# Nanobody binder to the YgjP-like metallopeptidase domain-containing protein

Target sequence, from Bacteria: MTPKKMNIKKDYNYNEFKAEVNRWVEKIKVRPRQLRIQAMKKKWASCSSQGRICFSTDLLKEPRDFQEYVIVHELLHLQIPNHGRLFKSLMSAYLPDWGNILKQRNTNLEREI

Starting nanobody sequence: EVQLVESGGGLVQPGGSLRLSCAASGFTISDYLMAWFRQAPGKEREFVAESRGGYGPEYGASVVGRFTMSRDDSKNTVYLQMNSLRAEDTAVYYCAAARIIWEPGEYDYWGQGTLVTVSS

Modelled complex:
């Protein structure tokens, strides 16, 4: 069988993003049931109560620091369902600069997490 | 070395029951998504059941209500209790394990399978 030609740009971005998510899964020590990347217009990501996390394909086009923020944010929802003080404390422990990441985005969009 | 070893397959009559086992070595099942798949001759592999700690088990539509997946962390083993068996349940049953899943059916480790034959 001849090897499939990769779409080098697309496959590279998908693989880099998946690898980053996998690293954070191991660092936070969470165990999602399934991870997906798919078209989503209203959210950057979602997390179901059954441990299924989906990331928007649009997220792959964003700056790496924002990608990292969304990844950590959604993975923490496997442990903590709300955005209370514990959630924010854990966000700061994993991503100390997360507040600056959000500030730099000028975030008046409805799509924010 | 990671190994998954299925057992408990055999010949059974329609309406009967069978319990499959999958003993894992080389990793701790509590850290993994564990699953059962099956493949009948000439057909594609079919999802049967999955279990990950902290979530309830999930089942394929063709087996829900008849099959029950469970785990025994102390024996590092998962089970598939198959009740109300039908001829269409005849297949080789595979145990599979993955730490992280991105694509349906994308598992890191697979057993060799155990044959279940449902026939009068």
């Amino acid at each position: 069988m001849t090897p499939k030609k990769m779409n080098i740009k697309k496959d590279y971005n998908y693989n880099e993003f998946k690898a980053e998510v996998n690293r954070w899964v191991e660092k936070i020590k969470v165990r999602p049931r399934q991870l997906r990347i798919q078209a989503m217009k209203k959210k950057w990501a979602s997390c179901s109560s059954q441990g299924r996390i989906c990331f928007s394909t649009d997220l792959l086009k964003e700056p790496r620091d924002f990608q990292e923020y969304v990844i950590v944010h959604e993975l923490l929802h496997l442990q903590i369902p709300n955005h209370g003080r514990l959630f924010k404390s854990l966000m700061s422990a994993y991503l100390p600069d997360w507040g600056n990441i959000l500030k730099q985005r000028n975030t008046n969009l409805e799509r924010e997490i | 070395e990671v190994q998954l070893v299925e057992s408990g397959g055999g010949l059974v009559q329609p309406g009967g029951s069978l319990r499959l086992s999958c003993a894992a070595s080389g990793f701790t099942i509590s850290d993994y998504l564990m699953a059962w798949f099956r493949q009948a001759p000439g057909k594609e592999r079919e999802f049967v059941a999955e279990s990950r700690g902290g979530y309830g088990p999930e089942y394929g539509a063709s087996v829900v209500g008849r099959f029950t997946m469970s785990r025994d962390d102390s024996k590092n083993t998962v089970y598939l209790q198959m009740n109300s068996l039908r001829a269409e349940d005849t297949a080789v049953y595979y145990c599979a394990a993955a730490r992280i899943i991105w694509e349906p059916g994308e598992y890191d480790y697979w057993g060799q399978g155990t044959l279940v034959t449902v026939s009068s």

Every structure and every binding effect described here is computed; nothing has been measured.

## CDR2 over the target's arginine loop

Trial 1 makes the mutation Tyr55Thr in CDR2 (numbering runs sequentially along the chain). In the starting design, which is the first parent, the Tyr55 side chain hydrogen-bonds to the backbone of the target's Arg31 and packs against the target's Arg33, Gln50 and Gly51. If Tyr55Thr is engineered into this binder, the target is predicted to find it a much looser partner, so the parent stays as it is. The model no longer settles on a placement for position 55. A likely reason is size: threonine is small and has no ring to cover the surface that tyrosine covers.

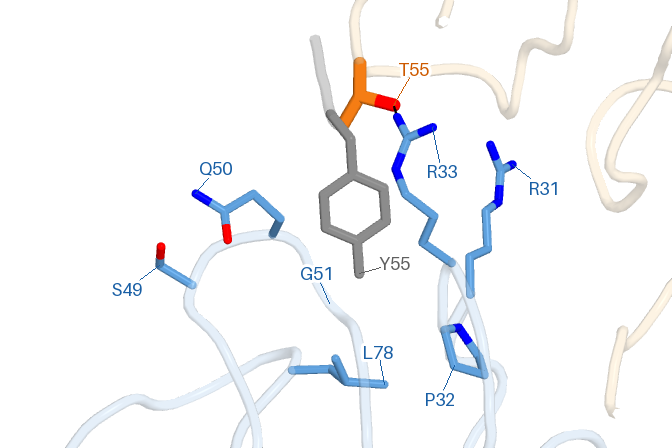
Close-up of Tyr55Thr, with the old side chain in gray, the new one in orange, and the target's Arg31, Pro32, Arg33, Ser49, Gln50, Gly51 and Leu78 in blue. In every panel, a dashed line is a polar contact in that particular model; the description keeps to bonds found in a majority of the models.

Trial 2 makes Arg52Phe, also in CDR2. The binder's Arg52 packs on the target's Arg31, despite the like charge, and its side chain hydrogen-bonds to the backbone of the target's Pro32. Flag on Arg52Phe: predicted affinity loss, plain but not extreme. The parent is kept. Phe52 packs on the target's Arg31, Pro32 and Arg33, so contact area is not what goes missing. The hydrogen bond to Pro32 does, and so does the one from the binder's Tyr55 to the backbone of Arg31. Phenylalanine has no polar group in its side chain to replace the first of these, which probably matters here.

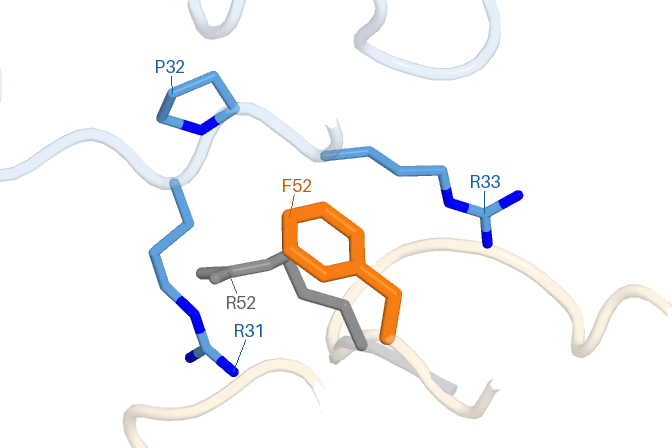
Close-up of Arg52Phe beside the target's Arg31, Pro32 and Arg33.

Trial 3 returns to position 55 with Tyr55Trp. The tyrosine touches what it did in trial 1: the backbone of the target's Arg31 through a hydrogen bond, and Arg33, Gln50 and Gly51 through packing. Upon Tyr55Trp, the complex with the target is predicted to form about as readily, and the parent does not change. Trp55 keeps all of those contacts and adds packing on the target's Leu78. Tryptophan is also large, aromatic and able to hydrogen-bond, which probably explains why it can stand in for tyrosine. The extra contact brings no visible gain.

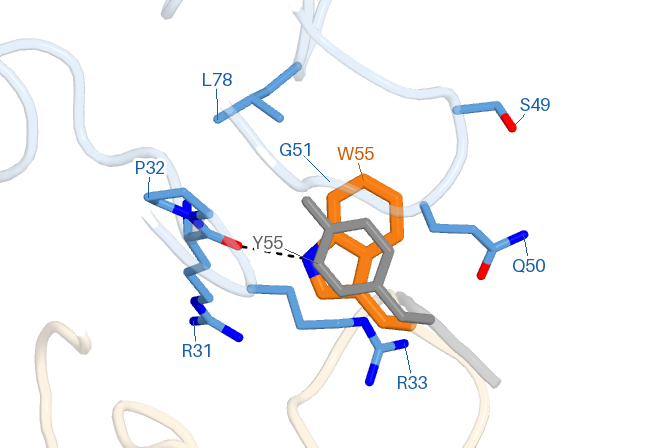
Close-up of Tyr55Trp, with the target's Arg31, Pro32, Arg33, Ser49, Gln50, Gly51 and Leu78.

Trial 4 combines Arg52Trp, Glu58Asp and Arg99Trp. Arg52 has the contacts described in trial 2. Glu58, in CDR2, packs on the target's Arg33 and forms salt bridges with the target's Arg33 and Arg52. Arg99, in CDR3, packs on the target's Glu26 and forms a salt bridge with it, while sitting near the like-charged Arg31. If this trio is engineered into the binder, the target is expected to find it a much looser partner, and the parent stays. None of the three new residues gets a dependable placement. Tryptophan at 99 cannot form a salt bridge with Glu26, which may contribute, but the trial cannot divide the blame.

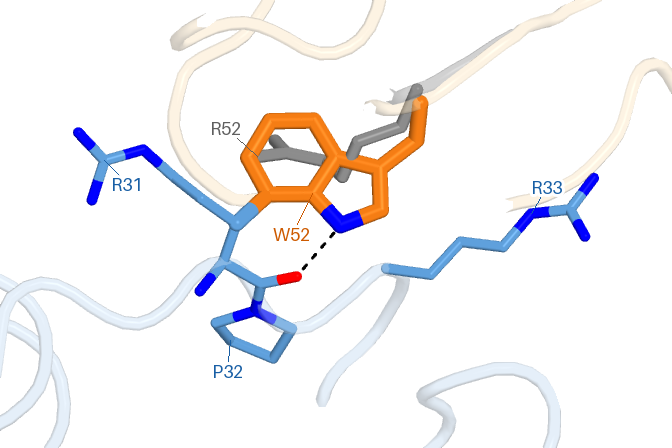
Close-up of Arg52Trp beside the target's Arg31, Pro32 and Arg33.

## CDR3 alongside CDR2

Trial 5 combines Tyr55Asp, Trp102Phe and Pro104Leu. Tyr55 has the same contacts as before. Trp102, in CDR3, packs on the target's Lys18, Val21, Leu35, Arg36 and Ile37 and hydrogen-bonds to Asn22. Pro104, also in CDR3, only grazes the target's Gln34. Flag on this combination: large predicted affinity loss. The parent remains the starting design. The model gives no reliable position for any of the three replacements. Two broad aromatic side chains are reduced at once, a plausible source of the loss, although the separate shares are unknown.

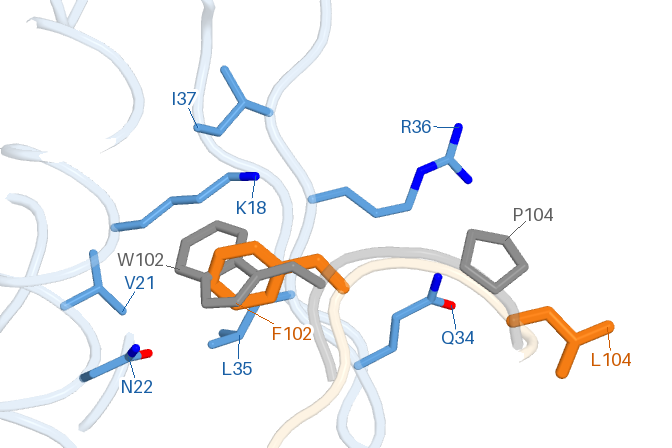
Close-up of Trp102Phe and Pro104Leu laid onto the earlier design's pose, with the target's Lys18, Val21, Asn22, Gln34, Leu35, Arg36 and Ile37.

Trial 6 combines Glu50Tyr, Arg52Lys and Ile101Val. Glu50, in CDR2, forms salt bridges with the target's Arg33 and Arg52. The binder's Arg52 is unchanged from trial 2, and Ile101, in CDR3, pairs backbone to backbone with the target's Leu35. Upon this triple mutation, the complex is predicted to form less readily, a plain drop, and the parent stays. Tyr50 makes only slight contact with the target's Arg33, Gln34 and Arg52. Lys52 still packs on Arg31 but loses the hydrogen bond to Pro32. Val101 loses its backbone pairing and lightly touches Leu35 and Arg36, while Trp102 gains a backbone hydrogen bond to Arg36. The likeliest reading is a net loss of polar contacts, with no single mutation identified as the cause.

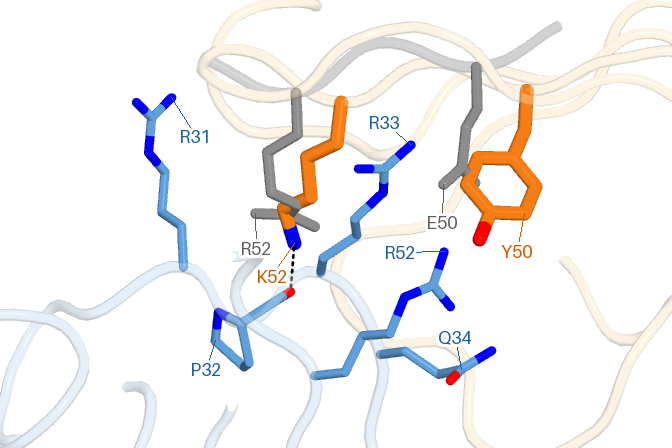
Close-up of Arg52Lys and Glu50Tyr, with the target's Arg31, Pro32, Arg33, Gln34 and Arg52.

Trial 7 combines Asp31Phe, Tyr55Asp and Pro104Ile. Asp31, in CDR1, makes a backbone hydrogen bond to the target's Arg31. Tyr55 and Pro104 are as in trial 5. If these three are engineered into the binder, the target is predicted to find it a much looser partner, so the parent is retained. No trustworthy arrangement emerges for the new residues. Aspartate at 55 is small and lacks a ring, so lost coverage may again play a part, but the other two mutations cannot be cleared.

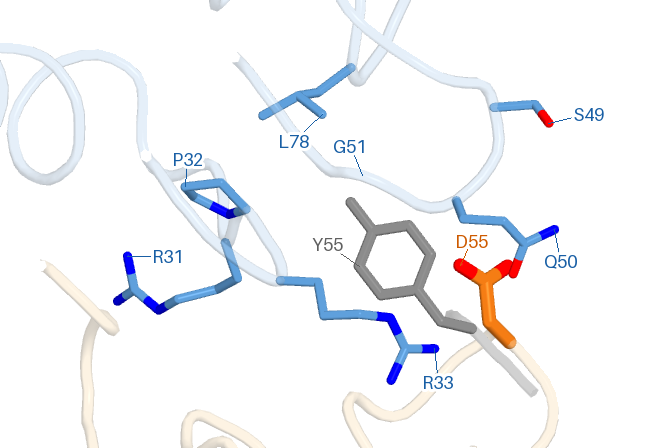
Close-up of Tyr55Asp laid onto the earlier design's pose, with the target's Arg31, Pro32, Arg33, Ser49, Gln50, Gly51 and Leu78.

## The CDR2 turn at position 56

Trial 8 makes Gly56Asp. Gly56 sits next to Tyr55 in CDR2 and makes a backbone hydrogen bond to the target's Arg33. Flag on Gly56Asp: predicted affinity gain, a plain one. This design becomes the new parent. The backbone at 56 now hydrogen-bonds to both Arg33 and Gln50 of the target. Glycine is unusually flexible, so a residue with a side chain may steady this stretch of loop. The new contacts come from the backbone, so they do not show the acid group itself at work.

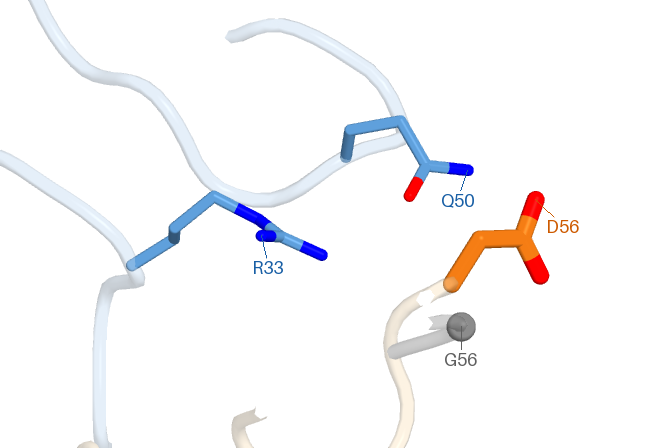
Close-up of Gly56Asp beside the target's Arg33 and Gln50.

Trial 9 makes Tyr55Leu in the Asp56 parent. Here Tyr55 packs on the target's Arg33, Gln50 and Gly51, without the earlier hydrogen bond to Arg31. Upon Tyr55Leu, the complex is predicted to form far less readily, and the Asp56 parent stands. The leucine has no dependable placement. Leucine is greasy but smaller than tyrosine and not aromatic, which suggests that hydrophobic character alone does not meet the need at this position.

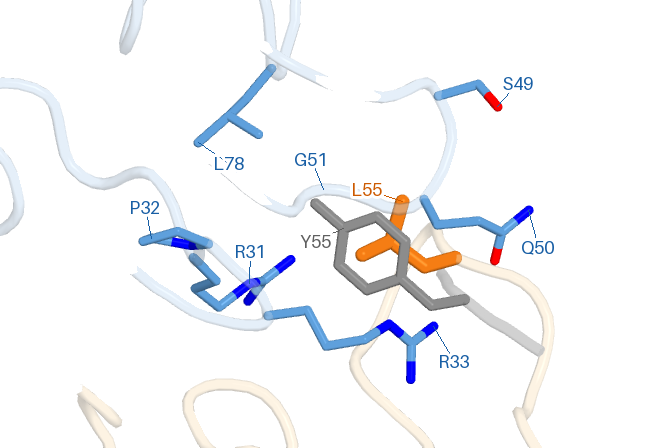
Close-up of Tyr55Leu, with the target's Arg31, Pro32, Arg33, Ser49, Gln50, Gly51 and Leu78.

## CDR3 along the target's Gln34–Ile37 strand

Trial 10 makes Trp102Pro. In this parent, Trp102 packs on the target's Lys18, Val21, Leu35, Arg36, Ile37 and Phe55, and hydrogen-bonds to Asn22. If Trp102Pro is engineered into this binder, the target is expected to find it a much looser partner, and the parent does not move. The model finds no stable position for Pro102. Proline is small and has no aromatic surface, so it probably leaves most of tryptophan's contact area empty.

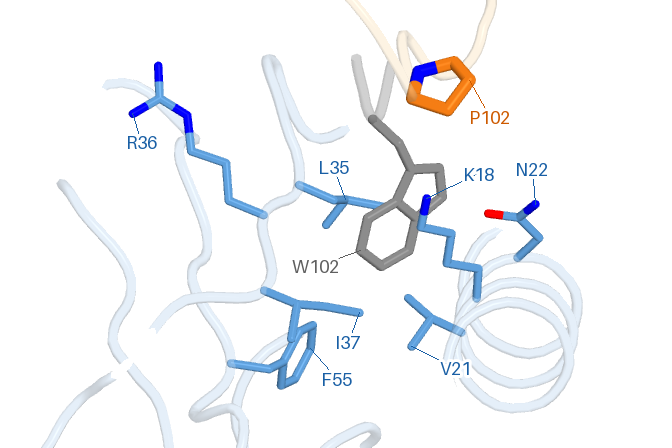
Close-up of Trp102Pro laid onto the earlier design's pose, with the target's Lys18, Val21, Asn22, Leu35, Arg36, Ile37 and Phe55.

Trial 11 makes Pro104Met. Pro104 has only a marginal contact with the target's Gln34. Flag on Pro104Met: predicted no-op for affinity, so proline is kept. Met104 has no lasting contact of its own. Its neighbor Glu103 gains backbone pairing with the target's Leu35 and packing on Arg36, yet these do not register as an improvement, and the contacts do not explain why.

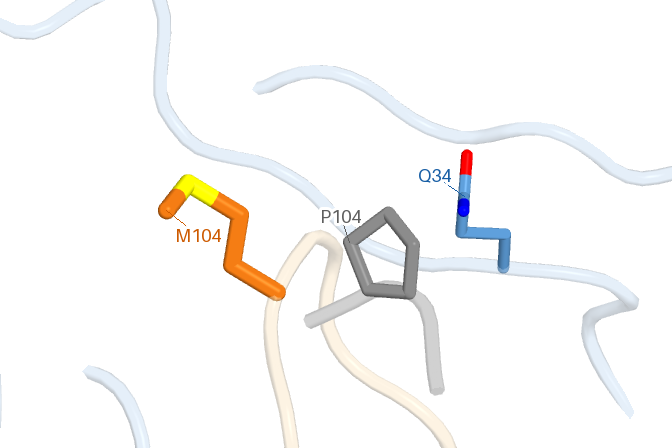
Close-up of Pro104Met beside the target's Gln34.

Trial 12 makes Ile101Phe. Ile101 pairs backbone to backbone with the target's Leu35. Upon Ile101Phe, the complex is predicted to form more readily, a plain gain, and the parent now carries Gly56Asp and Ile101Phe. The backbone pairing at 101 is preserved. Nearby, Glu103 packs on the target's Gln34 and pairs with Leu35, and the binder's Arg52 packs on the target's Arg33. The phenylalanine ring shows no target contact of its own, so its larger bulk may help indirectly, by favoring the position of its neighbors.

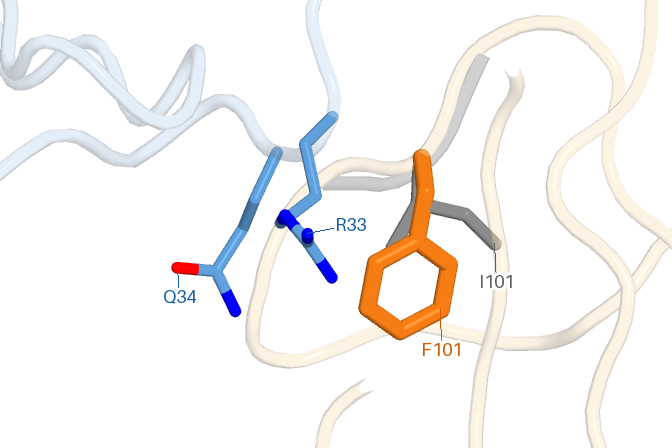
Close-up of Ile101Phe, with the target's Arg33 and Gln34.

## Acidic positions in CDR2 and CDR3

Trial 13 makes Asp56Ile. Asp56 hydrogen-bonds through its backbone to the target's Arg33 and Gln50, and packs on Gln50. If Asp56Ile is engineered into this binder, the target is predicted to find it an unchanged partner, and aspartate stays in the parent. Ile56 keeps all the contacts of Asp56. Tyr55 regains its hydrogen bond to the backbone of Arg31, while the binder's Arg52 loses its packing on Arg33. Because the main contacts at 56 run through the backbone, a negative charge there is probably not essential.

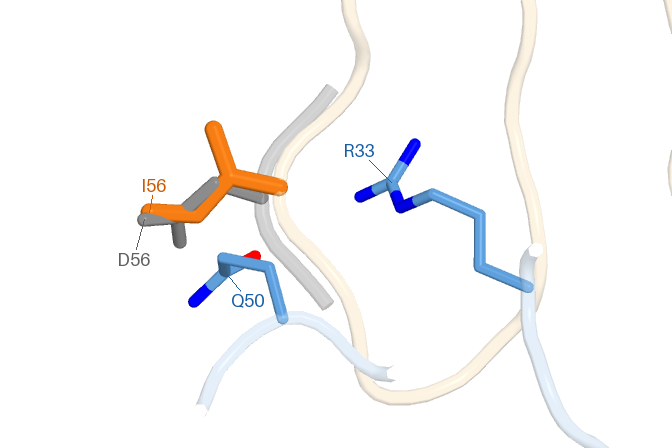
Close-up of Asp56Ile beside the target's Arg33 and Gln50.

Trial 14 combines Glu50Ala, Glu103Asp and Tyr107Phe. Glu50 forms salt bridges with the target's Arg33 and Arg52. Glu103 packs on the target's Gln34 and Arg36 and pairs with the backbone of Leu35. Tyr107, in CDR3, has no steady target contact. Flag on this combination: predicted affinity gain, again plain. All three mutations join the parent. Ala50 makes only slight contact with Arg33, and Phe107 has no steady contact. Asp103 keeps what Glu103 had and adds a salt bridge with Arg36, while the binder's Leu33 now packs on the target's Arg33. Some contacts disappear: Arg52 with Pro32 by packing, Asp56 with Arg33, and Glu58 with Arg33 by packing. The new pairing of opposite charges at 103 may help, but the trial does not isolate it.

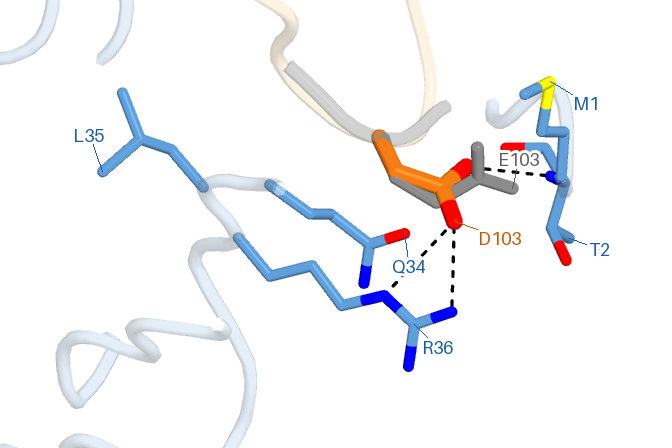
Close-up of Glu103Asp, with the target's Met1, Thr2, Gln34, Leu35 and Arg36.

Trial 15 repeats Arg52Phe in the new parent. Arg52 now packs on the target's Arg31 and Arg33 and still hydrogen-bonds to the backbone of Pro32. Upon Arg52Phe, the complex is predicted to form far less readily, so arginine is kept. Phe52 packs on Arg31, Pro32 and Arg33, as in trial 2. The Pro32 hydrogen bond is gone, along with packing by Leu33 on Arg33, Asp56 on Gln50 and Ile100 on Glu26. Once more, the loss of a polar side chain is the probable starting point.

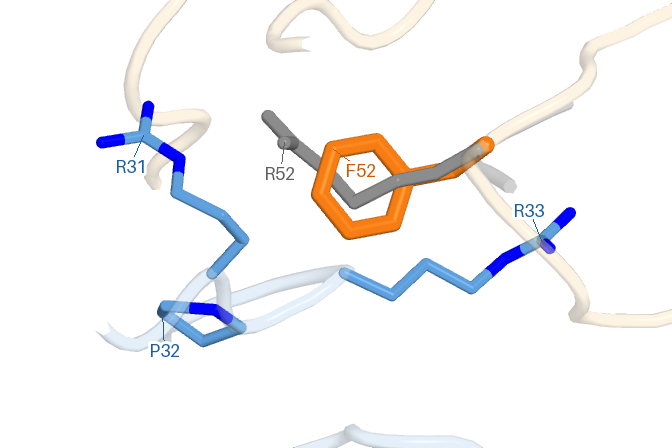
Close-up of Arg52Phe beside the target's Arg31, Pro32 and Arg33.

Trial 16 combines Arg52Ile, Asp56Tyr and Ile100Leu. Arg52 is as in trial 15. Asp56 makes a backbone hydrogen bond to the target's Gln50 and packs on it, and Ile100, in CDR3, packs on the target's Asn22, Val25 and Glu26. If these three are engineered into the binder, the target is expected to find it a much looser partner. The parent stands. All three replacements lack a clear placement. Isoleucine at 52 cannot supply the side-chain hydrogen bond to Pro32, a possible factor among three.

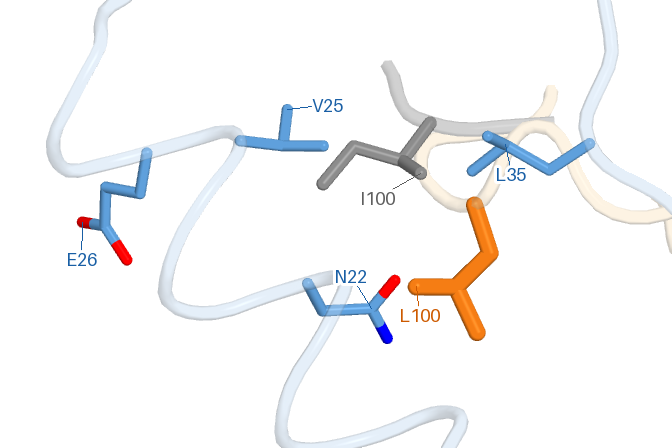
Close-up of Ile100Leu, with the target's Asn22, Val25, Glu26 and Leu35.

## The aromatic positions, 102 and 55

Trial 17 makes Trp102Tyr. Trp102 retains its packing on the target's Lys18, Val21, Leu35, Arg36, Ile37 and Phe55, and its hydrogen bond to Asn22. Flag on Trp102Tyr: large predicted affinity loss. Tryptophan stays. The model cannot place Tyr102 with confidence. Tyrosine is aromatic and polar too, but smaller, so the full size of tryptophan seems to matter.

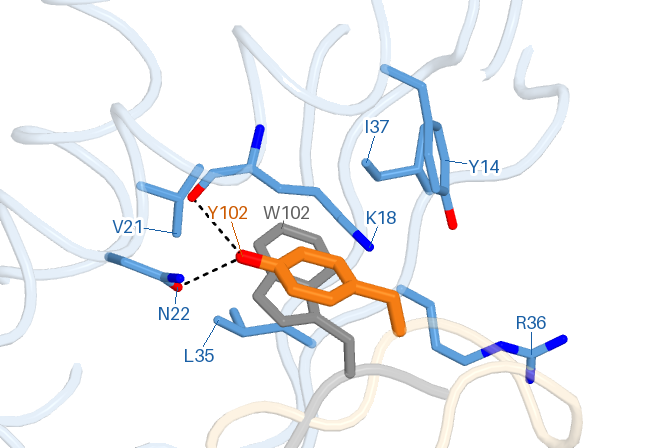
Close-up of Trp102Tyr, with the target's Tyr14, Lys18, Val21, Asn22, Leu35, Arg36 and Ile37.

Trial 18 combines Asp31Thr, Arg52Glu and Tyr55Ala. Asp31 now barely meets the target's Arg31. Arg52 is as in trial 15, and Tyr55 packs on the target's Arg33, Gln50 and Gly51. Upon this triple mutation, the complex is predicted to form far less readily, and the parent is unchanged. None of the new residues has a convincing position. Alanine is far too small to cover what tyrosine covers, a likely contributor. Glutamate at 52 replaces a like charge near Arg31 with an opposite one, yet this does not rescue the combination.

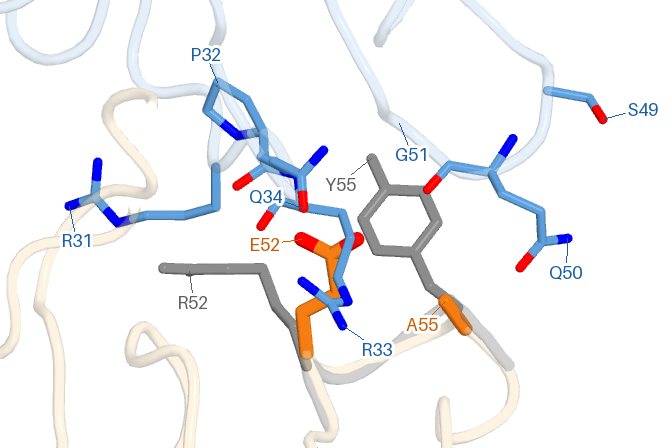
Close-up of Tyr55Ala and Arg52Glu laid onto the earlier design's pose, with the target's Arg31, Pro32, Arg33, Gln34, Ser49, Gln50 and Gly51.

Trial 19 makes Tyr55His. Tyr55 has the same packing as in trial 18. If Tyr55His is engineered into this binder, the target is predicted to find it a much looser partner, and tyrosine is kept. His55 touches only Arg33, and weakly. Glu58 gains packing on Arg33 and Phe101 on Gln34, but Leu33 and Arg52 lose their packing on Arg33, and Asp56 loses its backbone hydrogen bond to Gln50. Histidine has a ring, but a smaller and more polar one, which probably covers this patch poorly.

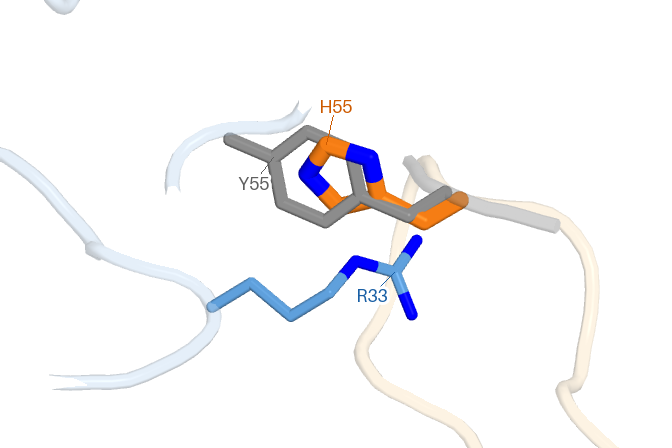
Close-up of Tyr55His beside the target's Arg33, with the old binder laid onto the new pose.

## The overall best design

The best design is the parent from trial 14, carrying Glu50Ala, Gly56Asp, Ile101Phe, Glu103Asp and Tyr107Phe. It is predicted to bind far better than the starting nanobody.

Final nanobody sequence: EVQLVESGGGLVQPGGSLRLSCAASGFTISDYLMAWFRQAPGKEREFVAASRGGYDPEYGASVVGRFTMSRDDSKNTVYLQMNSLRAEDTAVYYCAAARIFWDPGEFDYWGQGTLVTVSS

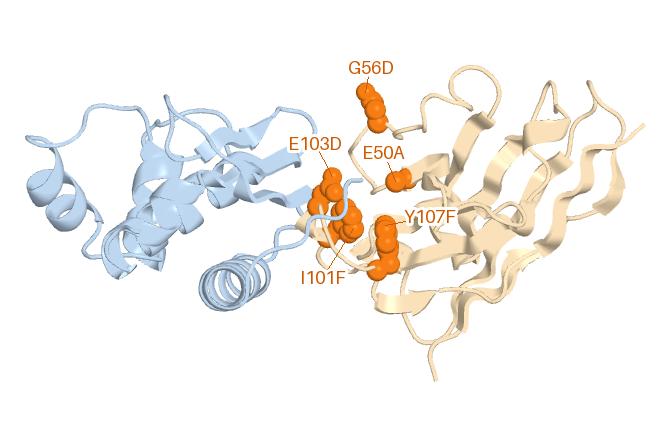
The whole final complex, with the target in pale blue, the binder in pale orange, and the side chains that differ from the start as orange spheres.

## What this target wants from a binder

The predictions favor two large aromatic anchors. Position 102 wants tryptophan, which covers the patch from Lys18 to Phe55 of the target; tyrosine and proline each fail there alone, and phenylalanine fails in a combination. Position 55 wants tyrosine or tryptophan against Arg33, Gln50 and Gly51. Threonine, leucine and histidine are all predicted to cost a great deal, and aspartate and alanine appear only in losing combinations.

Position 52 favors arginine, whose side chain reaches the backbone of Pro32. Phenylalanine loses in both parents even though it packs well. Lysine, tryptophan, isoleucine and glutamate also lose, but always alongside other mutations.

Position 56 favors aspartate or isoleucine over glycine, with the backbone making the key hydrogen bonds. Position 101 favors phenylalanine over isoleucine, with its backbone paired to Leu35. An acid at 103 suits Arg36, and aspartate looks promising, though it was tested only with two other mutations. The same trial suggests that Glu50 is dispensable, despite its salt bridges. Position 104 tolerates methionine and offers little to gain so far.

Glu58 and Arg99 pair with opposite charges on the target, and Ile100 packs on its Asn22, Val25 and Glu26. Keeping all three is the cautious choice, since they were changed only within losing combinations. Above all, the predictions advise against shrinking the aromatic anchors, or trading the hydrogen bond from Arg52 for greasy contact.